# Substitutions in a nanobody designed against a DUF2283 domain-containing protein

Target, a DUF2283 domain-containing protein: MFIIRDVDYDDSYLVVDLALTGIEFKFVDGPEEDDELTVILNNKQLQRVVDVLEGRTTKSIGNYIPLPQISEREELDVCNLRSFEQHMLTLERAALGITFTPADKDLLVSFINHYLGR

Starting nanobody (numbered sequentially, not by an antibody scheme): QVQLVESGGSLVQPGGSLRLSCAASGRTRRLRLMGWFRQAPGKEREFVAAIRVRDGGTNYADSAKGRFTLSRDNTKNTVYLQMNSLKPDDTAVYYCAAAASYRSLESPEDYNYWGQGTQVTVSS

Computed backbone of the complex, before any changes:
Amino acid sequence: MFIIRDVDYDDSYLVVDLALTGIEFKFVDGPEEDDELTVILNNKQLQRVVDVLEGRTTKSIGNYIPLPQISEREELDVCNLRSFEQHMLTLERAALGITFTPADKDLLVSFINHYLGR
Amino acid sequence: QVQLVESGGSLVQPGGSLRLSCAASGRTRRLRLMGWFRQAPGKEREFVAAIRVRDGGTNYADSAKGRFTLSRDNTKNTVYLQMNSLKPDDTAVYYCAAAASYRSLESPEDYNYWGQGTQVTVSS
Repeated sequence: MFIIRDVDYDDSYLVVDLALTGIEFKFVDGPEEDDELTVILNNKQLQRVVDVLEGRTTKSIGNYIPLPQISEREELDVCNLRSFEQHMLTLERAALGITFTPADKDLLVSFINHYLGR
Repeated sequence: QVQLVESGGSLVQPGGSLRLSCAASGRTRRLRLMGWFRQAPGKEREFVAAIRVRDGGTNYADSAKGRFTLSRDNTKNTVYLQMNSLKPDDTAVYYCAAAASYRSLESPEDYNYWGQGTQVTVSS
């Protein structure tokens, strides 16, 4: 388990932990916003996250991962903002997310790759 | 849980100028796109301009280039559309739109949140 803190909001963070099958991502805006949502990503979704964060997709923005386990319309948006040396994960419909540094991106990628056996 | 409120729509003469504003409130931490669409009677809603919140990059429809300027107040969740050299063809209801992720800038289906609209009329 580890925590990624948002670069802009001190009380926004992502908790990343192993689940029974997959990796649990808990997005938190608190305590004044008092909003959170947890999603468990499977191996296919996790590989897509890593591919985007490591720049193996044709676009740096607009990479969506469907999350049907949440709802038919929920998607995880994964972005690299090169001009700011920042990365983003956003639950589009829930309007929850995290903006984070390359150092935290490297930690997240390492955690996912270890889980995937890479 | 984002509310958008437009203001500034008015009647103006051809060649005139007008400034629209759109204020966002609610869960605004993850807003990534803010923009303007317009709809004339009997027409489909069309893209006018959009700004990416983080990096400030802007895109304009061809009909708006050179005449309209979209800007954002860095201290507020507010965008402004400065419209110059207005023509009768610019007459429409102008809608503010926003999305919590980066999507296609020009498709209204990709925006999650919409204002109620503000009427702009260009007539002598």

All structures and binding outcomes here are computed predictions, with no affinity measurements behind them.

## CDR1 position 29 and the middle of CDR3

The first trial makes the substitution Arg29→Tyr in the nanobody's CDR1, and predicted affinity decreases sharply. Arg29 forms salt bridges with target Asp11, Asp29 and Glu33, hydrogen-bonds to target Ser12 and rests against target Tyr9. The variant cannot be placed reliably on the target, probably because a neutral ring cannot pair with this cluster of carboxylates.

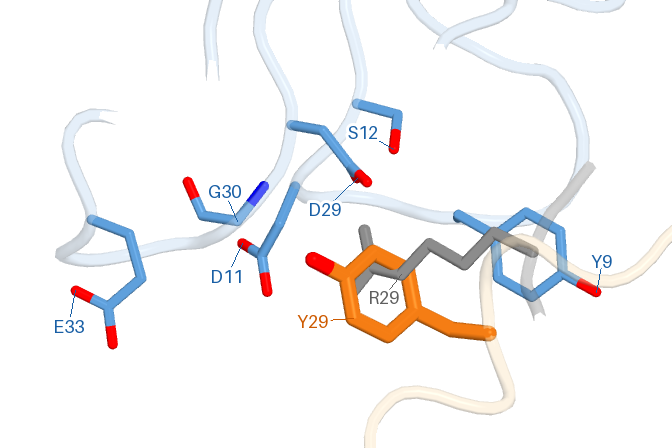
Arg29→Tyr near target Tyr9, Asp11, Ser12, Asp29 and Glu33, with the old side chain in gray, the new one in orange and target residues in blue. In every panel, a dashed line is a polar contact in that particular model; the text goes by what most predictions agree on, which may be fewer bonds.

Ser101→Leu, in CDR3, is inferior to the parent sequence by the score. The serine fits against target Asp77 and Glu92 and hydrogen-bonds to the latter. Leucine is larger and has no hydroxyl, which plausibly suits this acidic spot poorly, and the variant's binding mode is uncertain.

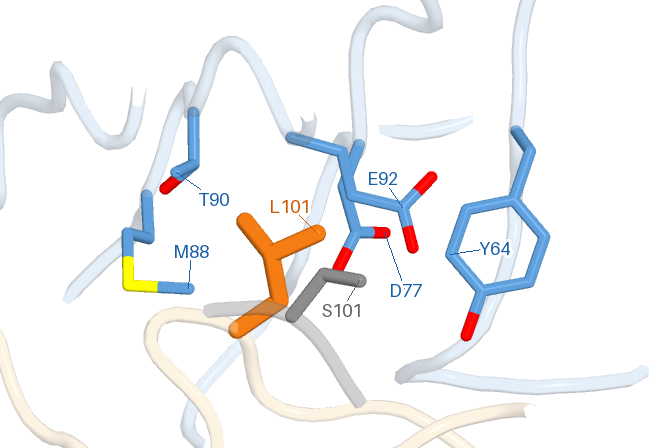
Ser101→Leu beside target Tyr64, Asp77 and Glu92.

With Tyr102→His, the nanobody is expected to be a weaker binder. Tyr102 lies against target Ile61, Cys79 and Met88, while its backbone hydrogen-bonds to target Tyr64 and Asp77. No dependable arrangement emerges with histidine, whose smaller, more polar ring may cover that hydrophobic patch less well.

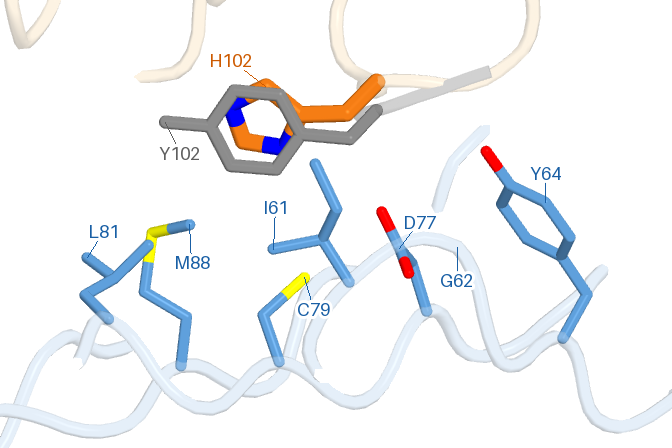
Tyr102→His among target Ile61, Tyr64, Asp77, Cys79 and Met88.

Predicted affinity also decreases with Tyr102→Arg, and the complex is again poorly defined. Arginine has ample length, but it brings a charge to the nonpolar surface that tyrosine covers. Together, the two variants suggest that this site prefers a large, uncharged ring.

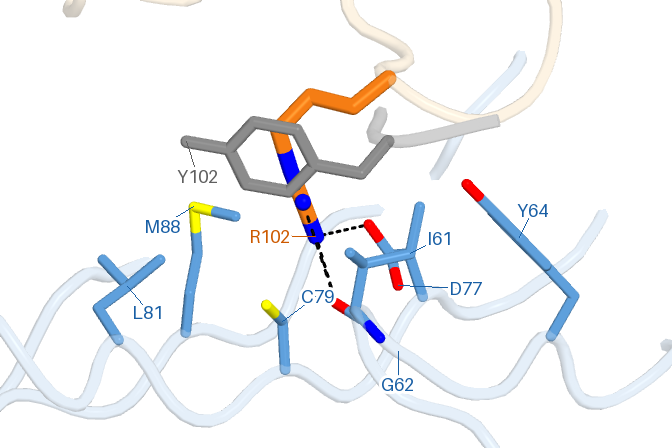
Tyr102→Arg near target Ile61, Cys79, Leu81 and Met88.

## CDR1 positions 29 and 30

Arg30→Leu is far inferior by the score. Arg30 forms salt bridges with target Asp6 and Asp29 and hydrogen-bonds to target Ser12 and the Gly97 backbone. It also lies along the target strand from Ala95 to Gly97. Leucine could in principle pack there, but its side chain can make none of the polar bonds, and the variant has no trustworthy placement.

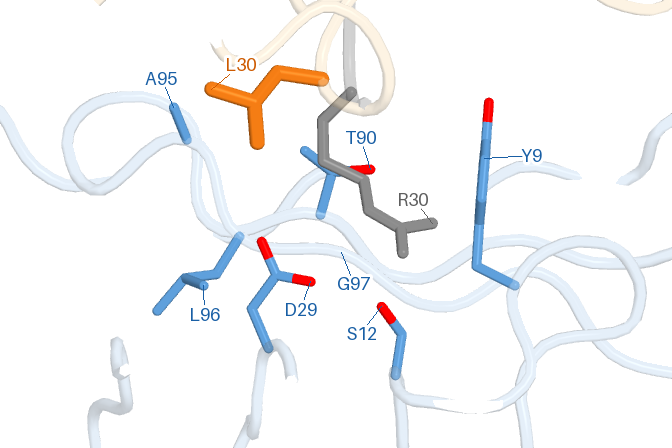
Arg30→Leu near target Ser12, Asp29, Ala95, Leu96 and Gly97.

Arg29→Val is expected to bind more weakly than the parent sequence. Its position on the target is unresolved, but a short, nonpolar valine seems unlikely to replace the long arginine's bonds to target Asp11, Asp29 and Glu33.

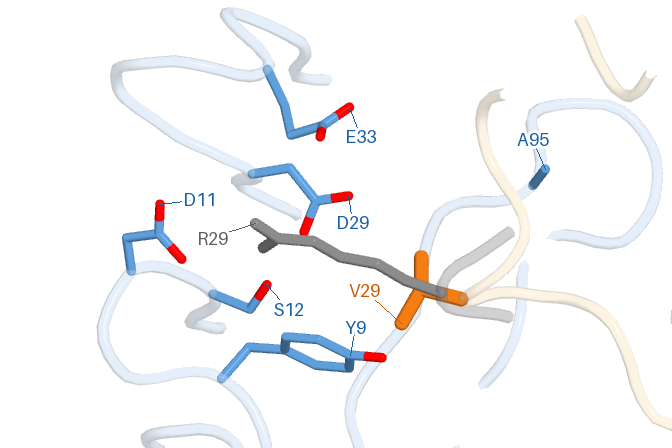
Arg29→Val, with the variant superimposed on the earlier design's pose, near target Asp11, Ser12, Asp29 and Glu33.

For Arg29→Trp, predicted affinity likewise decreases, and no reliable complex is obtained. Tryptophan offers a broad surface and a hydrogen-bond donor but no charge. Since both small and large neutral residues fall short, the missing positive charge is a likelier cause than size.

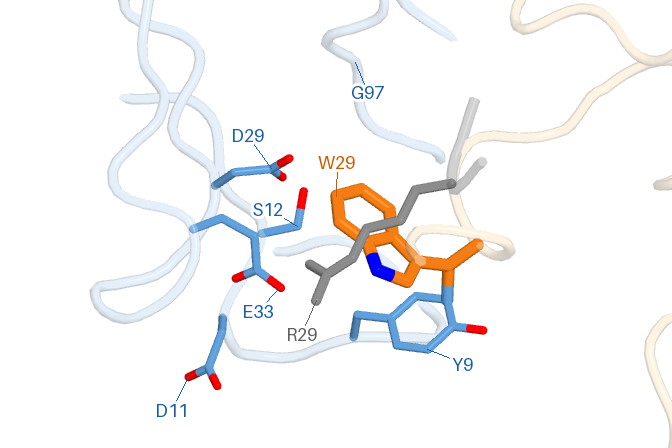
Arg29→Trp near target Tyr9, Asp11, Ser12, Asp29 and Glu33.

Arg30→His is superior by the score and becomes the parent sequence. Histidine keeps the packing along target Ala95, Leu96 and Gly97 and makes a hydrogen bond to target Asp29. It gives up the arginine's salt bridges and its bonds to target Ser12 and the Gly97 backbone. In CDR2, the nanobody's Arg54 gains contact with target Met88.

Set beside the leucine result, this suggests that position 30 needs to hydrogen-bond as well as pack, but can do without a full charge. The contacts do not fully explain why histidine surpasses arginine.

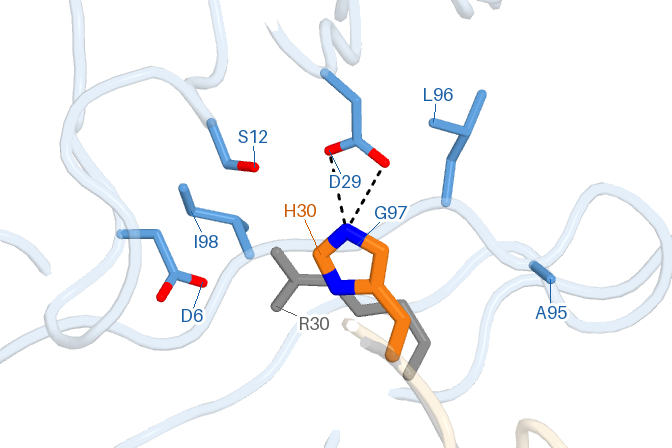
Arg30→His near target Asp6, Ser12, Asp29, Ala95, Leu96 and Gly97.

## The ends of CDR3 and CDR1 position 29

Predicted affinity increases with Ala99→Ser, which is carried forward alongside His30. The alanine has no consistent contact with the target, and the serine only grazes target Glu92. Elsewhere, the nanobody's Arg27 comes to rest on target Leu96. So little direct contact hardly accounts for the gain, which may instead reflect a small adjustment of the loops.

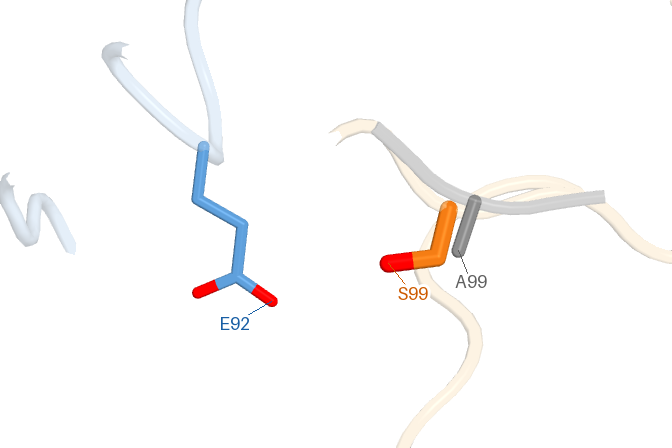
Ala99→Ser near target Glu92.

Tyr113→Trp is expected to give a stronger binder, and it too joins the parent sequence. The tyrosine hydrogen-bonds to the backbone of target Arg93, whereas the tryptophan packs against target Arg93 and Ala95. The broader indole ring probably covers enough of this target loop to outweigh the lost bond.

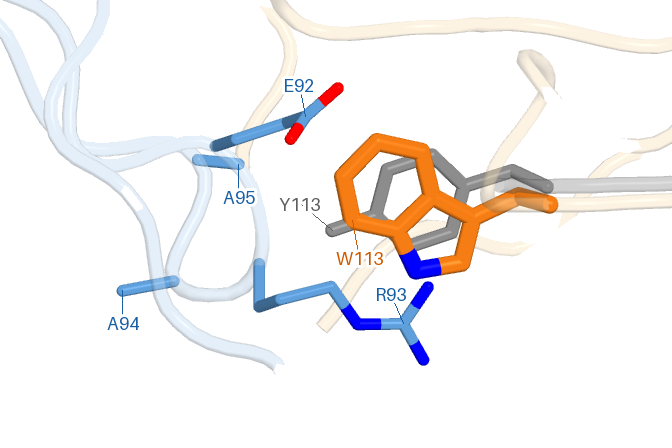
Tyr113→Trp beside target Glu92, Arg93, Ala94 and Ala95.

Arg29→Gln, made on this updated parent, brings a large decrease in predicted affinity. Here Arg29 retains its salt bridge with target Asp11 and its contacts with target Tyr9 and Ser12, and it also hydrogen-bonds to the target's Gly30 backbone. Glutamine is flexible and can donate hydrogen bonds, yet the variant finds no well-defined binding mode. Polarity alone appears not to replace arginine's charge and reach.

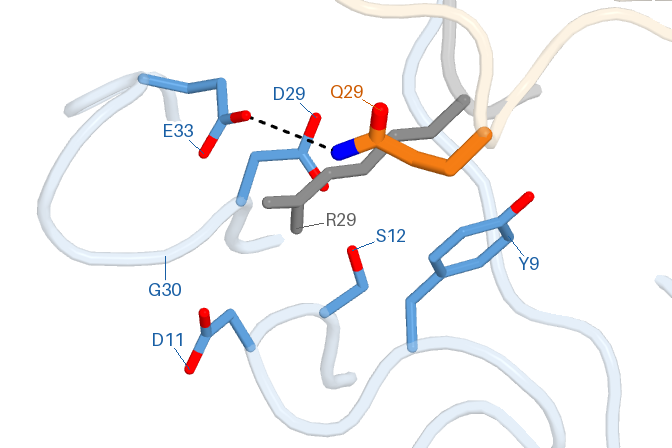
Arg29→Gln near target Tyr9, Asp11, Ser12 and Gly30.

Asn112→His leaves predicted affinity essentially unchanged, so the parent sequence keeps asparagine. Asn112 leans on target Arg93, and histidine preserves this contact while extending to target Glu92. The additional contact apparently brings no net benefit.

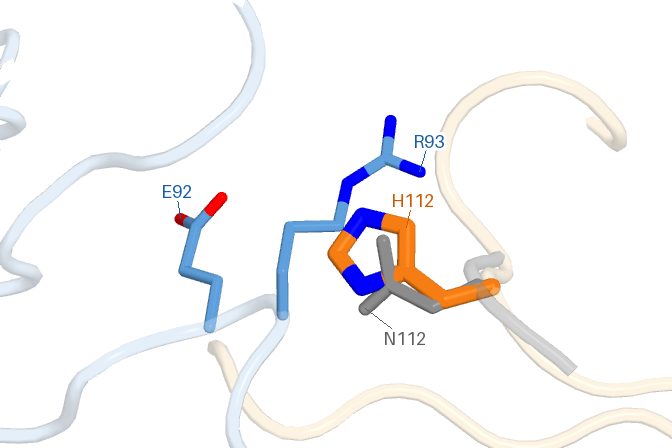
Asn112→His beside target Glu92 and Arg93.

By the score, Asn112→Asp is inferior. The aspartate forms a salt bridge with target Arg93, but it also sits against the negatively charged target Glu92, and the nanobody's Trp113 loses its packing on Arg93. The repulsion and the lost packing probably cost more than the new ion pair returns.

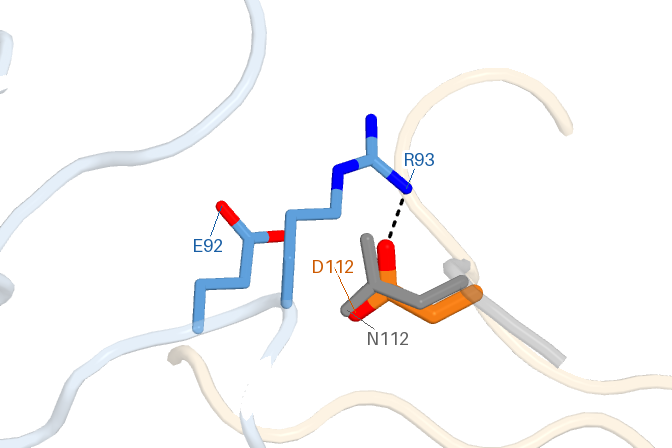
Asn112→Asp beside target Glu92 and Arg93.

## Arginines of CDR1 and CDR3

With Arg27→Asp, a much weaker binder is expected. Arg27 forms a salt bridge with target Asp35, hydrogen-bonds to the backbone of target Ala94 and lies against target Ala95 and Leu96. The variant cannot be positioned with confidence. Reversing the charge likely turns attraction to Asp35 into repulsion, and the shorter side chain would also offer less packing.

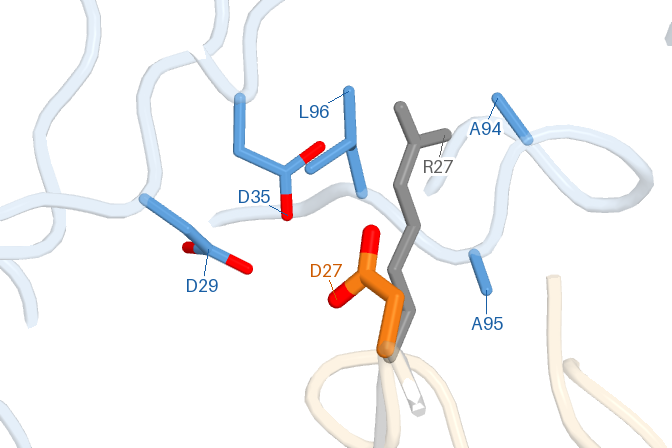
Arg27→Asp, with the variant superimposed on the earlier design's pose, near target Asp35, Ala94, Ala95 and Leu96.

Predicted affinity decreases steeply with Arg103→Leu. Arg103 forms salt bridges with target Glu75 and Glu92, packs against target Tyr64 and hydrogen-bonds to that tyrosine through its backbone. Leucine retains only a glancing contact with Glu92.

The losses extend across all three loops of the nanobody. Tyr102 loses its backbone bond to target Tyr64, Arg27 leaves target Leu96, and Arg54 leaves target Phe84. This spread suggests that Arg103 helps seat the whole nanobody.

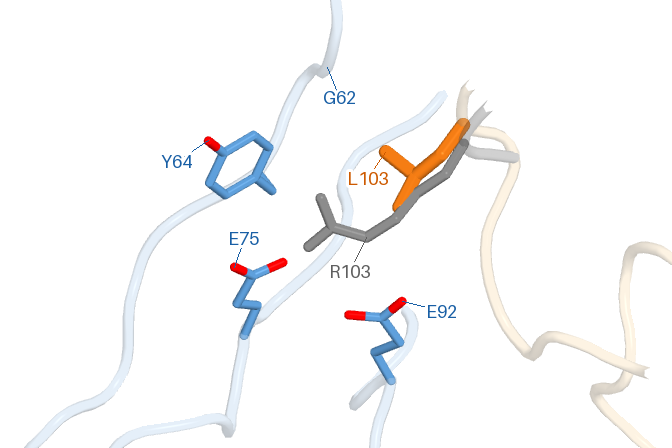
Arg103→Leu near target Tyr64, Glu75 and Glu92.

Arg29→Tyr, now tested with His30, Ser99 and Trp113 present, is far inferior by the score. As in the starting sequence, no reliable placement is found to replace the arginine's bonds, here to target Asp11, Ser12 and Gly30. The gains at other positions do not seem to relieve the need for Arg29.

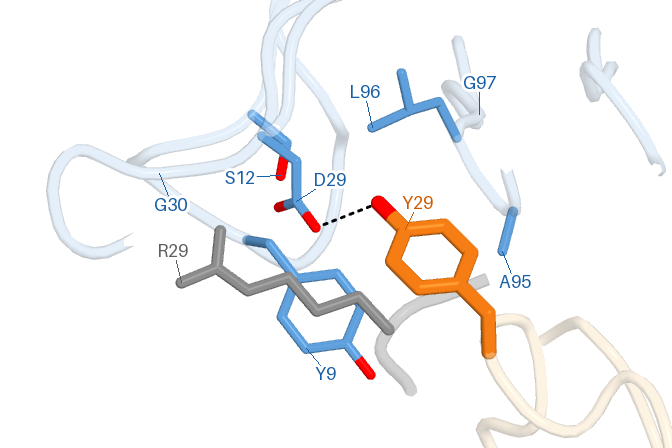
Arg29→Tyr in the updated parent sequence, near target Tyr9, Ser12, Asp29 and Gly30.

## The complex as a whole

The best design carries Arg30→His/Ala99→Ser/Tyr113→Trp. It is far superior to the starting nanobody by the score, although its modelled interface is only moderately certain.

Final sequence: QVQLVESGGSLVQPGGSLRLSCAASGRTRHLRLMGWFRQAPGKEREFVAAIRVRDGGTNYADSAKGRFTLSRDNTKNTVYLQMNSLKPDDTAVYYCAASASYRSLESPEDYNWWGQGTQVTVSS

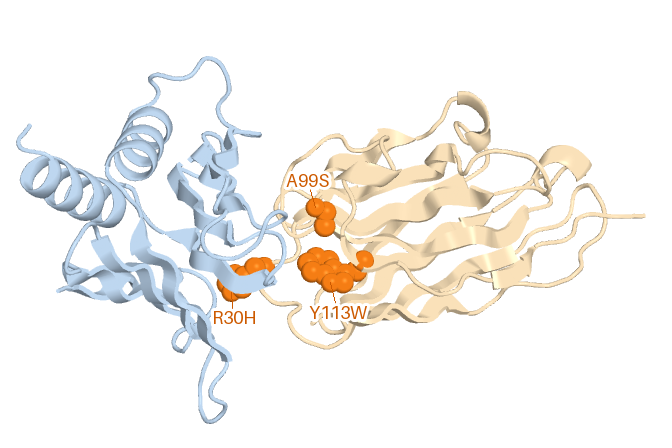
The final complex, with the target in pale blue, the nanobody in pale orange and the side chains that differ from the start as orange spheres.

The predictions favor long, positively charged side chains facing the target's acidic groups: nanobody Arg27 at target Asp35, Arg29 at target Asp11, and Arg103 at target Glu75 and Glu92. In CDR2, Arg54 similarly pairs with target Asp8, but no trial tests it. Position 30 does best with histidine, which both hydrogen-bonds to target Asp29 and packs along the adjacent target strand.

In CDR3, they favor small polar serines at positions 99 and 101, near target Glu92. Large aromatic residues suit the packing sites, with nanobody Tyr102 on target Ile61, Cys79 and Met88, and nanobody Trp113 on target Arg93 and Ala95. Position 112 accepts asparagine or histidine about equally.

The predictions argue against neutralizing Arg29 or Arg103, reversing the charge of Arg27, putting leucine at position 30 or 101, and replacing Tyr102 with histidine or arginine. They also disfavor aspartate at position 112, where a salt bridge to target Arg93 comes with a like charge next to target Glu92.